A binder for this site had to cover a largely nonpolar stretch of helix and loop, rich in aliphatic and aromatic side chains, while accommodating the hydroxyls and the lysine among them. The site belonged to a polymerase nucleotidyl transferase domain-containing protein from Bacteroidota, and the binder was an antibody Fv. Every structure and binding outcome here came from computation, not experiment.

Target sequence: MLSKPEILNKLKSCKTELLKFGVTKIGLFGSMKRGDSNVKSDIDILIDFDSENETYDNYINTCFFLESLFKNTKLDIVSVNGLSPFIGLYIIKEVEYA

Starting Fv: VH: QVQLVQSGAEVKKPGSSVKVSCKASGYTFSNDAVSWVRQAPGQGLEYLGIIQPLFDSINYNEKFKGRVTITADKSTSTAYMELSSLRSEDTAVYYCARRYYDDEEGSLTIAVWGQGTMVTVSS VL: DVVMTQSPLSLPVTLGQPASISCRSSQSVVDEFGKNRLYWFQQRPGQSPRRLIYEASNRSSGVPDRFSGSGSGTDFTLKISRVEAEDVGVYYCMQQNDKSVTFGQGTKLEIK

Structure prediction before any mutation:
Amino acid sequence: MLSKPEILNKLKSCKTELLKFGVTKIGLFGSMKRGDSNVKSDIDILIDFDSENETYDNYINTCFFLESLFKNTKLDIVSVNGLSPFIGLYIIKEVEYA
Amino acid sequence: QVQLVQSGAEVKKPGSSVKVSCKASGYTFSNDAVSWVRQAPGQGLEYLGIIQPLFDSINYNEKFKGRVTITADKSTSTAYMELSSLRSEDTAVYYCARRYYDDEEGSLTIAVWGQGTMVTVSS
Amino acid sequence: DVVMTQSPLSLPVTLGQPASISCRSSQSVVDEFGKNRLYWFQQRPGQSPRRLIYEASNRSSGVPDRFSGSGSGTDFTLKISRVEAEDVGVYYCMQQNDKSVTFGQGTKLEIK
Repeated sequence: MLSKPEILNKLKSCKTELLKFGVTKIGLFGSMKRGDSNVKSDIDILIDFDSENETYDNYINTCFFLESLFKNTKLDIVSVNGLSPFIGLYIIKEVEYA
Repeated sequence: QVQLVQSGAEVKKPGSSVKVSCKASGYTFSNDAVSWVRQAPGQGLEYLGIIQPLFDSINYNEKFKGRVTITADKSTSTAYMELSSLRSEDTAVYYCARRYYDDEEGSLTIAVWGQGTMVTVSS
Repeated sequence: DVVMTQSPLSLPVTLGQPASISCRSSQSVVDEFGKNRLYWFQQRPGQSPRRLIYEASNRSSGVPDRFSGSGSGTDFTLKISRVEAEDVGVYYCMQQNDKSVTFGQGTKLEIK
């Protein structure tokens, strides 16, 4: 099971590649960020696009790239524009950006 | 100070539409969500929907079967709720309410309500 | 689709005596952060609702300490240790999860 520092370092190492998809911010939230994860926990990742590049293709390509980076681990990848109007502010306050 | 000021009372005929405004002041409008709740005379509170302008995200109560439309205008700091195909049972006071993350509480909170807008539907 | 059920729906109370209002949800209101997404509101006659309690047990700023909330999961209670005349009104519990907001039916508190 990857630790919080390991996850954040992996995300940080790929920021240049993510910029090619228009991703300007990437961060960790959820149980892996809080430290209450187990072996079945998803890695919860928040991504933000610049406004010109928030397209279906860029989202899908970002998801594919991140899934290849974290092989054998289930990811939950959420864009800022996909945040729930009910709990999205909690995610924004919790997230630790790489 | 945070304030939500709603548009005035309206009298409508069945089958028409109503659009209630909710103007916000005292905070950065685009950062916080606005929910809409109604209360029929002598009855309890009923959720209609919520808009979070920061994420451009909206949720509607399924009970209203697509009759409700919630929007926000960031340039005027105003949220709107439009209810179409009005029926007599839509007679109610309609409230807007602010939902935000309160740093001092460490929680999402619903703390500020508008004054209410009475909508009467009669023939 | 979470149903919130309050009891009692009508609560006549003698001034200075305690009052207790129950709220039950059809499913747990605990979120992924371990917080009870349960709120209590007071609506005085002719006024907009006012939040009294957030996250089941925390008093909002400016709410007297005679109000307290308790409970977890599906069963919650609002208590007023000594009812005052200004406490007349309707009390609502509310849950908010990631899909919906629902209110209890309301409890009308009256001085008898």

H: and L: mark the binder's heavy and light chains, and residues without a prefix are the target's. Numbering is sequential along each chain. Each design was made from, and compared with, the baseline, meaning the best design up to that point.

## H:S57L

H:S57, in CDR-H2, hydrogen-bonded to the backbone of L83 and lay against P85. Where H:S57L was made, predicted affinity climbed, and this design became the baseline.

Leucine gave up the hydrogen bond but lay along L83, S84 and P85, so the added nonpolar burial probably outweighed the loss. Other contacts shifted too: H:A33 reached L89 and H:Q52 reached L89 and I92, while H:Y47 left F86 and H:F55 left G88 and L89.

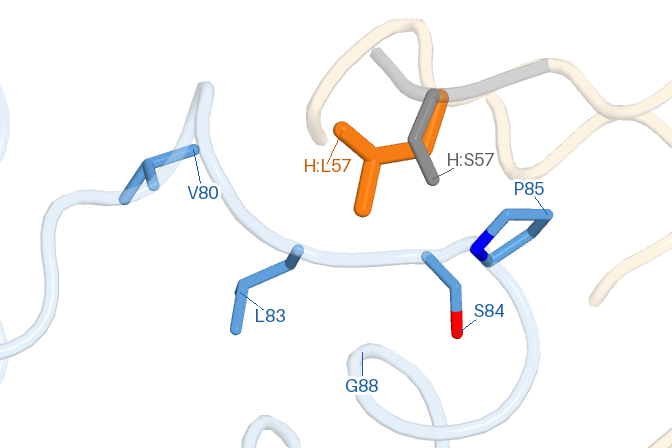
H:S57L, with the old binder laid onto the new pose, showing the old side chain in gray, the new one in orange and target residues including L83, S84 and P85 in blue. Throughout, dashed lines are the polar contacts of just the one model drawn; some don't hold up in repeat predictions, and the text doesn't count them.

## H:L57I

H:L57I replaced the leucine on L83, S84 and P85 with its isomer. With this mutation, modelled recognition of the target deteriorated sharply, and leucine stayed. No reliable pose emerged, so the contacts offered no explanation. Isoleucine branches at the beta carbon, next to the backbone, which may have fitted this position poorly.

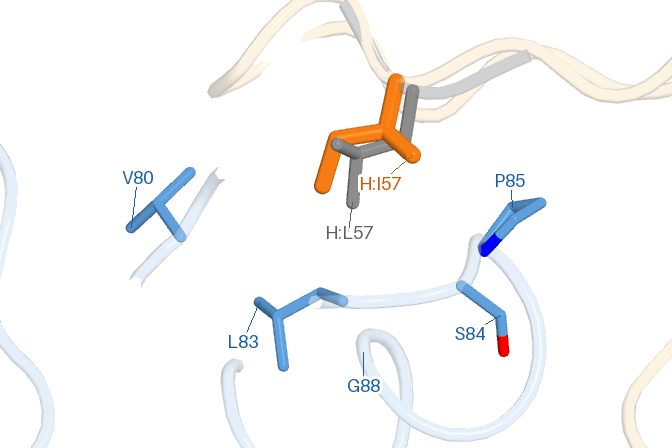
H:L57I, shown with target residues V80, L83, S84, P85 and G88.

## H:D103I

H:D103, in CDR-H3, formed a salt bridge with K93. Under H:D103I, computed affinity went down, and the aspartate was kept. Isoleucine found no lasting contact with the target, which suggested that a useful charge pair had been lost with no packing gained in exchange.

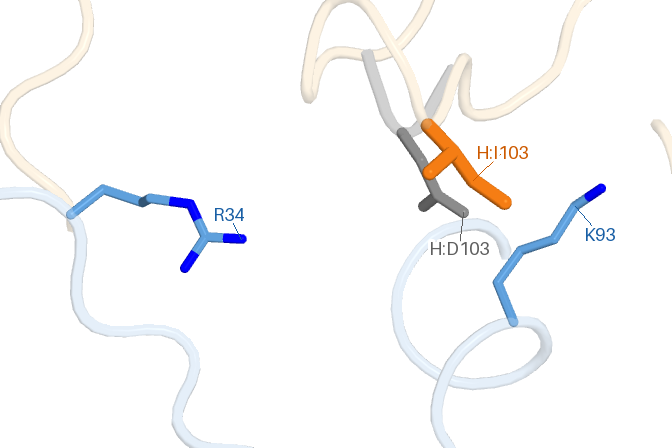
H:D103I, shown with target residues R34 and K93.

## H:Y101S

H:Y101S removed a CDR-H3 ring that rested against Y90 and K93. Predicted binding deteriorated greatly versus the baseline, which was retained. The variant could not be placed on the target with confidence. Serine kept a hydroxyl but was probably far too small to cover both an aromatic ring and a lysine side chain.

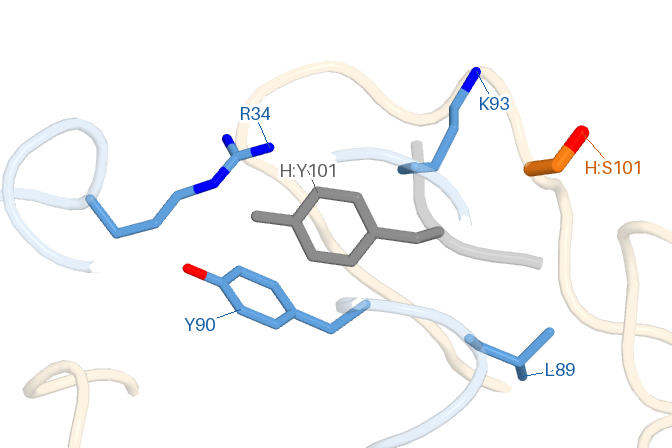
H:Y101S laid onto the earlier design's pose, with target residues R34, L89, Y90 and K93.

## L:F33Y

In the baseline, L:F33 of CDR-L1 leaned on R34. The L:F33Y variant was classed as affinity-preserving in the prediction and was not carried forward. Tyrosine touched K33 instead, apparently an even trade of one basic neighbor for another.

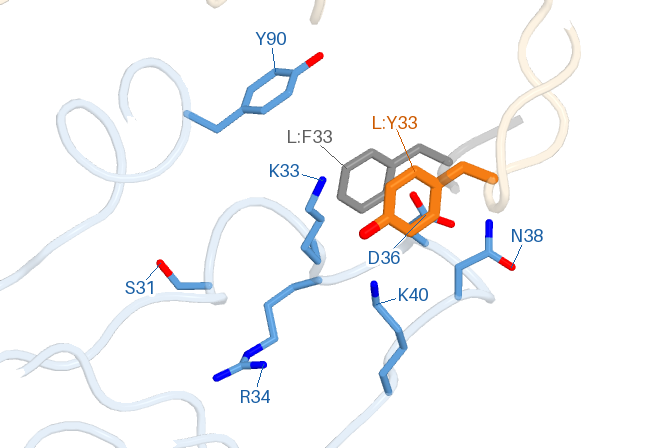
L:F33Y, shown with target residues including K33, R34 and Y90.

## H:N59L

H:N59, in CDR-H2, touched P85 and F86. Where H:N59L was made, modelled affinity rose, and the mutation joined H:S57L in the baseline.

Leucine contacted only P85 in this model, so the contacts alone did not explain the gain. One possibility was that a hydrocarbon cost less to bury beside proline than an amide, which must shed its bound water.

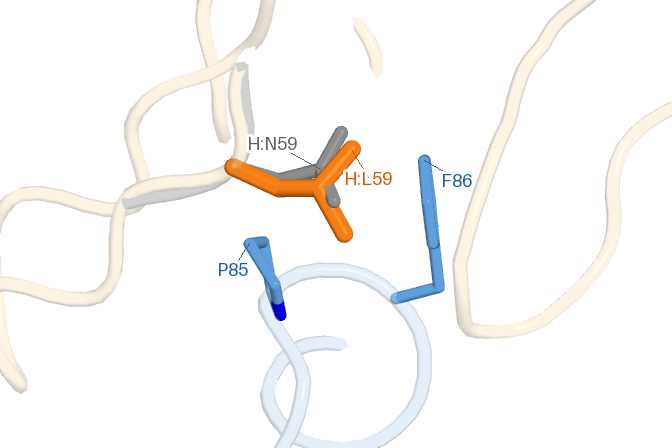
H:N59L, shown with target residues P85 and F86.

## H:L108F

H:L108, in CDR-H3, sat among F86, L89 and Y90. Once H:L108F was made, recognition was predicted to worsen, so leucine remained.

Phenylalanine met the same residues, but H:D103 now lay close to the similarly charged E94. The larger, stiffer ring may have nudged the loop into that repulsion without finding a new partner of its own.

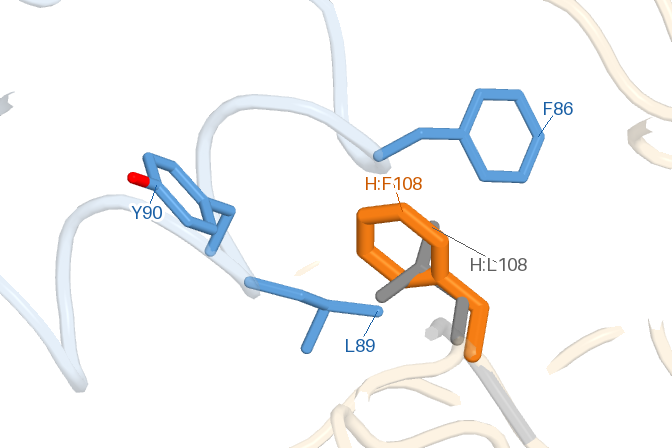
H:L108F, shown with target residues F86, L89 and Y90.

## H:L57V

H:L57V shortened the CDR-H2 leucine, which in this baseline touched L83 and P85. Under this mutation, expected affinity fell steeply, and the design was dropped.

Valine kept P85 but lost L83, and new contacts of H:F55 with L46 and H:L59 with F86 did not compensate. Both valine and isoleucine are beta-branched, so shape and reach toward L83 seemed to matter beyond hydrophobicity alone.

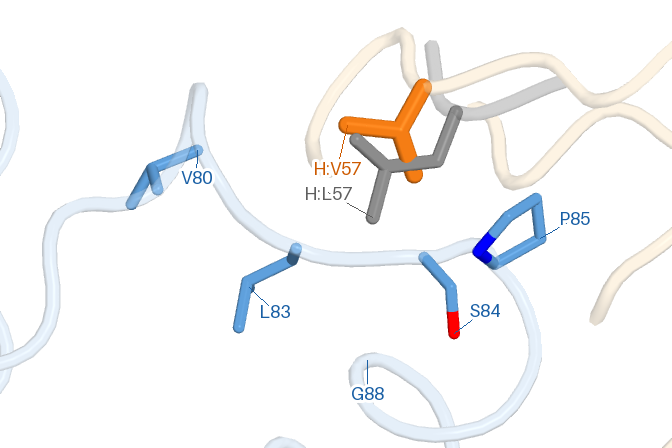
H:L57V, shown with target residues including L83, S84 and P85.

## H:N31D

H:N31D put a negative charge on a CDR-H1 residue that lay against I92. Computed binding held steady versus the baseline, which kept its asparagine. Aspartate, similar in size and shape, also touched I92, suggesting that this contact was fairly indifferent to the charge.

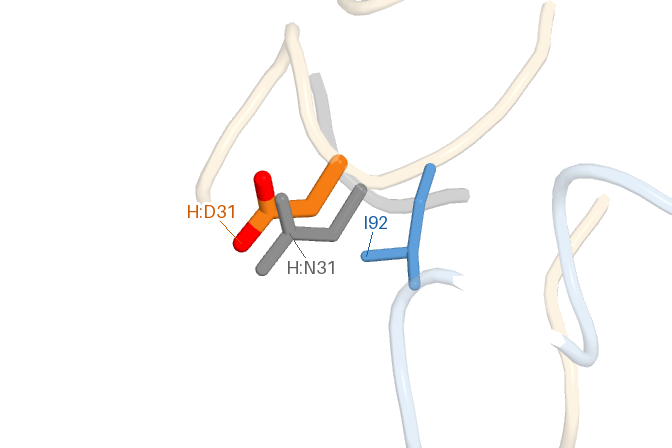
H:N31D, shown with target residue I92.

## L:K99D

L:K99D reversed the charge of a CDR-L3 residue that had no consistent target contact. The variant was predicted to preserve affinity and was not adopted. Aspartate found no partner either, so the position probably lay too far away for its charge to count.

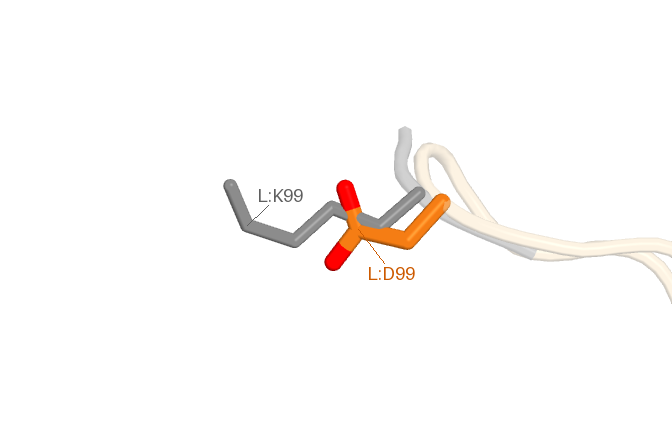
L:K99D, with no target residue close enough to be drawn.

## L:R37Y

L:R37, in CDR-L1, made a hydrogen bond to Y90. Where L:R37Y was made, predicted affinity was preserved, and the baseline stood. Tyrosine made no persistent target contact. The lost bond therefore seemed to contribute little, perhaps because water could replace it.

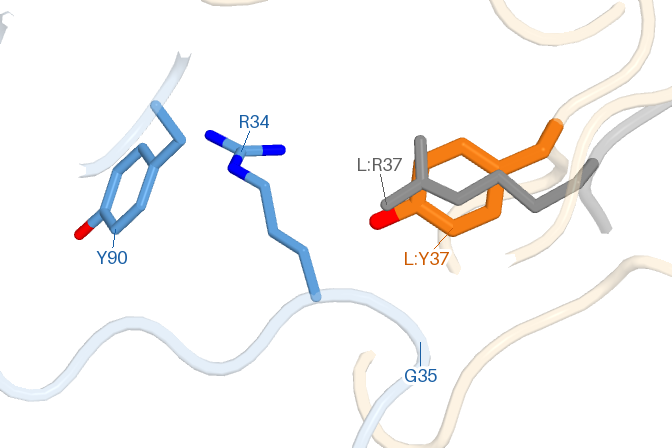
L:R37Y, shown with target residues R34, G35 and Y90.

## H:R99I

H:R99, in CDR-H3, only grazed F86 and L89. With H:R99I, modelled recognition improved, and the mutation entered the baseline alongside H:S57L+H:N59L.

Isoleucine settled against L89, and H:L59 picked up F86. A compact hydrocarbon probably suited these nonpolar neighbors better than arginine, whose charge is costly to bury.

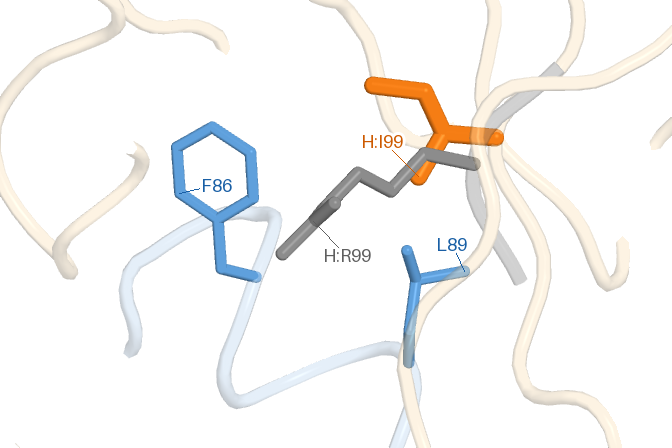
H:R99I, shown with target residues F86 and L89.

## L:K35E

L:K35, in CDR-L1, had no regular partner on the target. Under L:K35E, computed affinity held steady, and lysine was retained. Glutamate formed no lasting contact, even with R34, which was consistent with a position facing solvent.

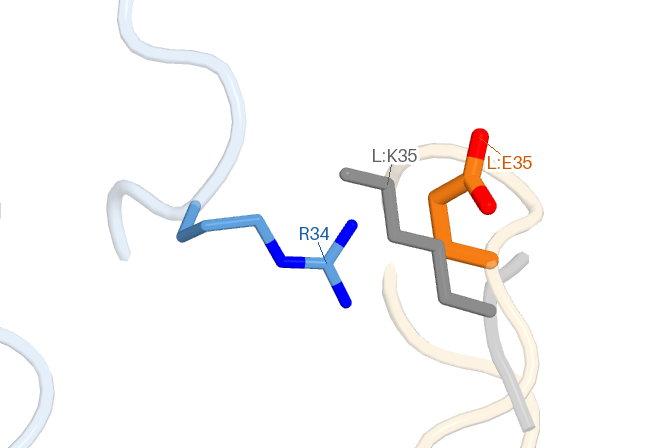
L:K35E, shown with target residue R34.

## H:Y101D

H:Y101D swapped the CDR-H3 tyrosine on Y90 and K93 for a short acid. Predicted binding fell far below that of the baseline, and tyrosine stayed.

Aspartate neither paired with K93 nor held any other target contact. In addition, H:F55 lost G88 and H:L108 lost F86. Taken with the serine result, this suggested that the tyrosine's broad surface mattered and might also steady neighboring contacts.

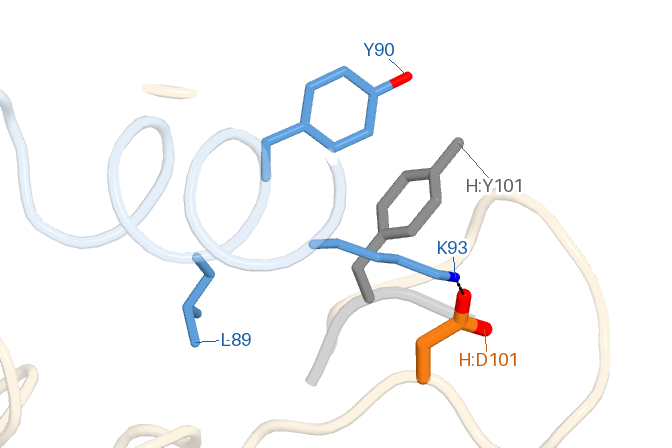
H:Y101D, shown with target residues L89, Y90 and K93.

## H:D32P

H:D32, in CDR-H1, just brushed L89. The H:D32P variant was computed to be strongly affinity-lowering and was set aside.

Proline brushed L89 as well, so direct contacts did not account for the drop. It restricts the backbone and lacks an amide hydrogen, and it may have distorted the loop or removed support that aspartate provided within the antibody.

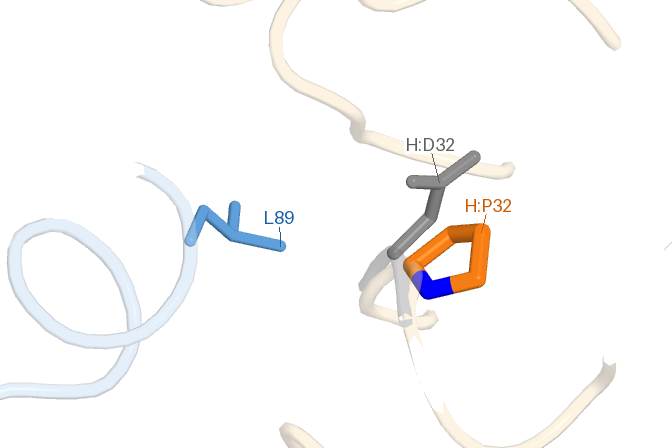
H:D32P, shown with target residue L89.

## L:F33G

L:F33G removed a CDR-L1 ring that no longer had a stable target contact in this baseline. With this mutation, predicted recognition continued about unaltered, and the baseline was kept. Glycine made only a glancing contact with G35. Since tyrosine had also been neutral here, the ring appeared dispensable.

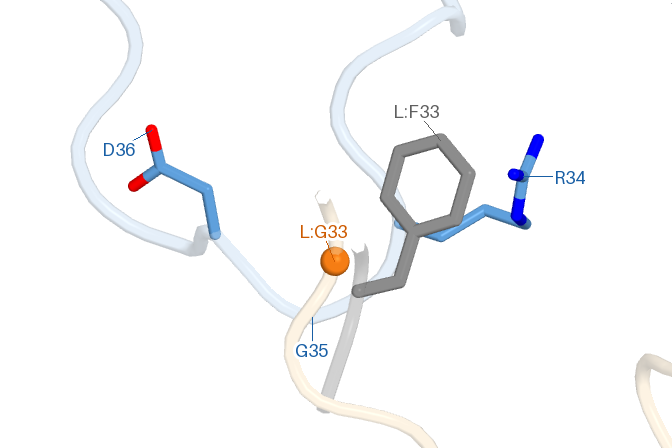
L:F33G, shown with target residues R34, G35 and D36.

## The resulting design and what the target favored

The best design was H:S57L+H:N59L+H:R99I. It was predicted to bind far better than the starting Fv, although confidence in its modelled interface was moderate.

Final Fv: VH: QVQLVQSGAEVKKPGSSVKVSCKASGYTFSNDAVSWVRQAPGQGLEYLGIIQPLFDLILYNEKFKGRVTITADKSTSTAYMELSSLRSEDTAVYYCARIYYDDEEGSLTIAVWGQGTMVTVSS VL: DVVMTQSPLSLPVTLGQPASISCRSSQSVVDEFGKNRLYWFQQRPGQSPRRLIYEASNRSSGVPDRFSGSGSGTDFTLKISRVEAEDVGVYYCMQQNDKSVTFGQGTKLEIK

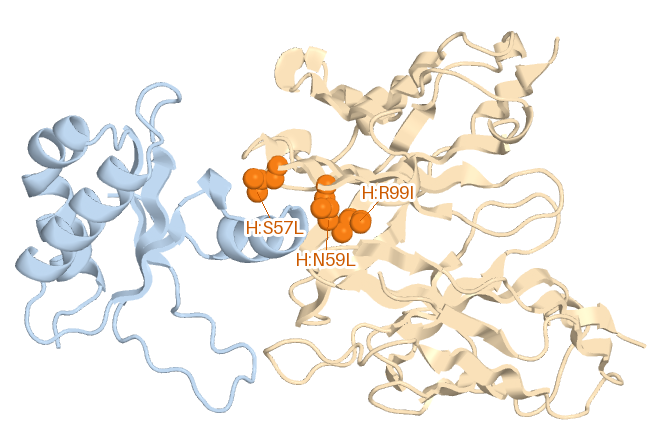
The whole final complex, with the target in pale blue, the binder in pale orange and the side chains of H:S57L+H:N59L+H:R99I as orange spheres.

The predictions favored nonpolar, well-fitted heavy-chain side chains over the surface from L83 to L89: leucine at H:57 along L83, S84 and P85, leucine at H:59 on P85 and F86, and isoleucine at H:99 against L89. They also favored keeping leucine at H:108 among F86, L89 and Y90, tyrosine at H:101 across Y90 and K93, and aspartate at H:103 to pair with K93. H:I50, H:Q52 and H:F55 supplied further modelled packing, as did L:Q96, L:D98 and L:V101, but none of these was mutated.

The predictions argued against beta-branched residues at H:57, small polar residues at H:101, a bulkier ring at H:108, proline at H:32 and trading the H:103 salt bridge for a hydrocarbon. The light-chain mutations tried made little difference. Added hydrophobicity was favored where the side chain faced nonpolar target surface and had the shape to fit it.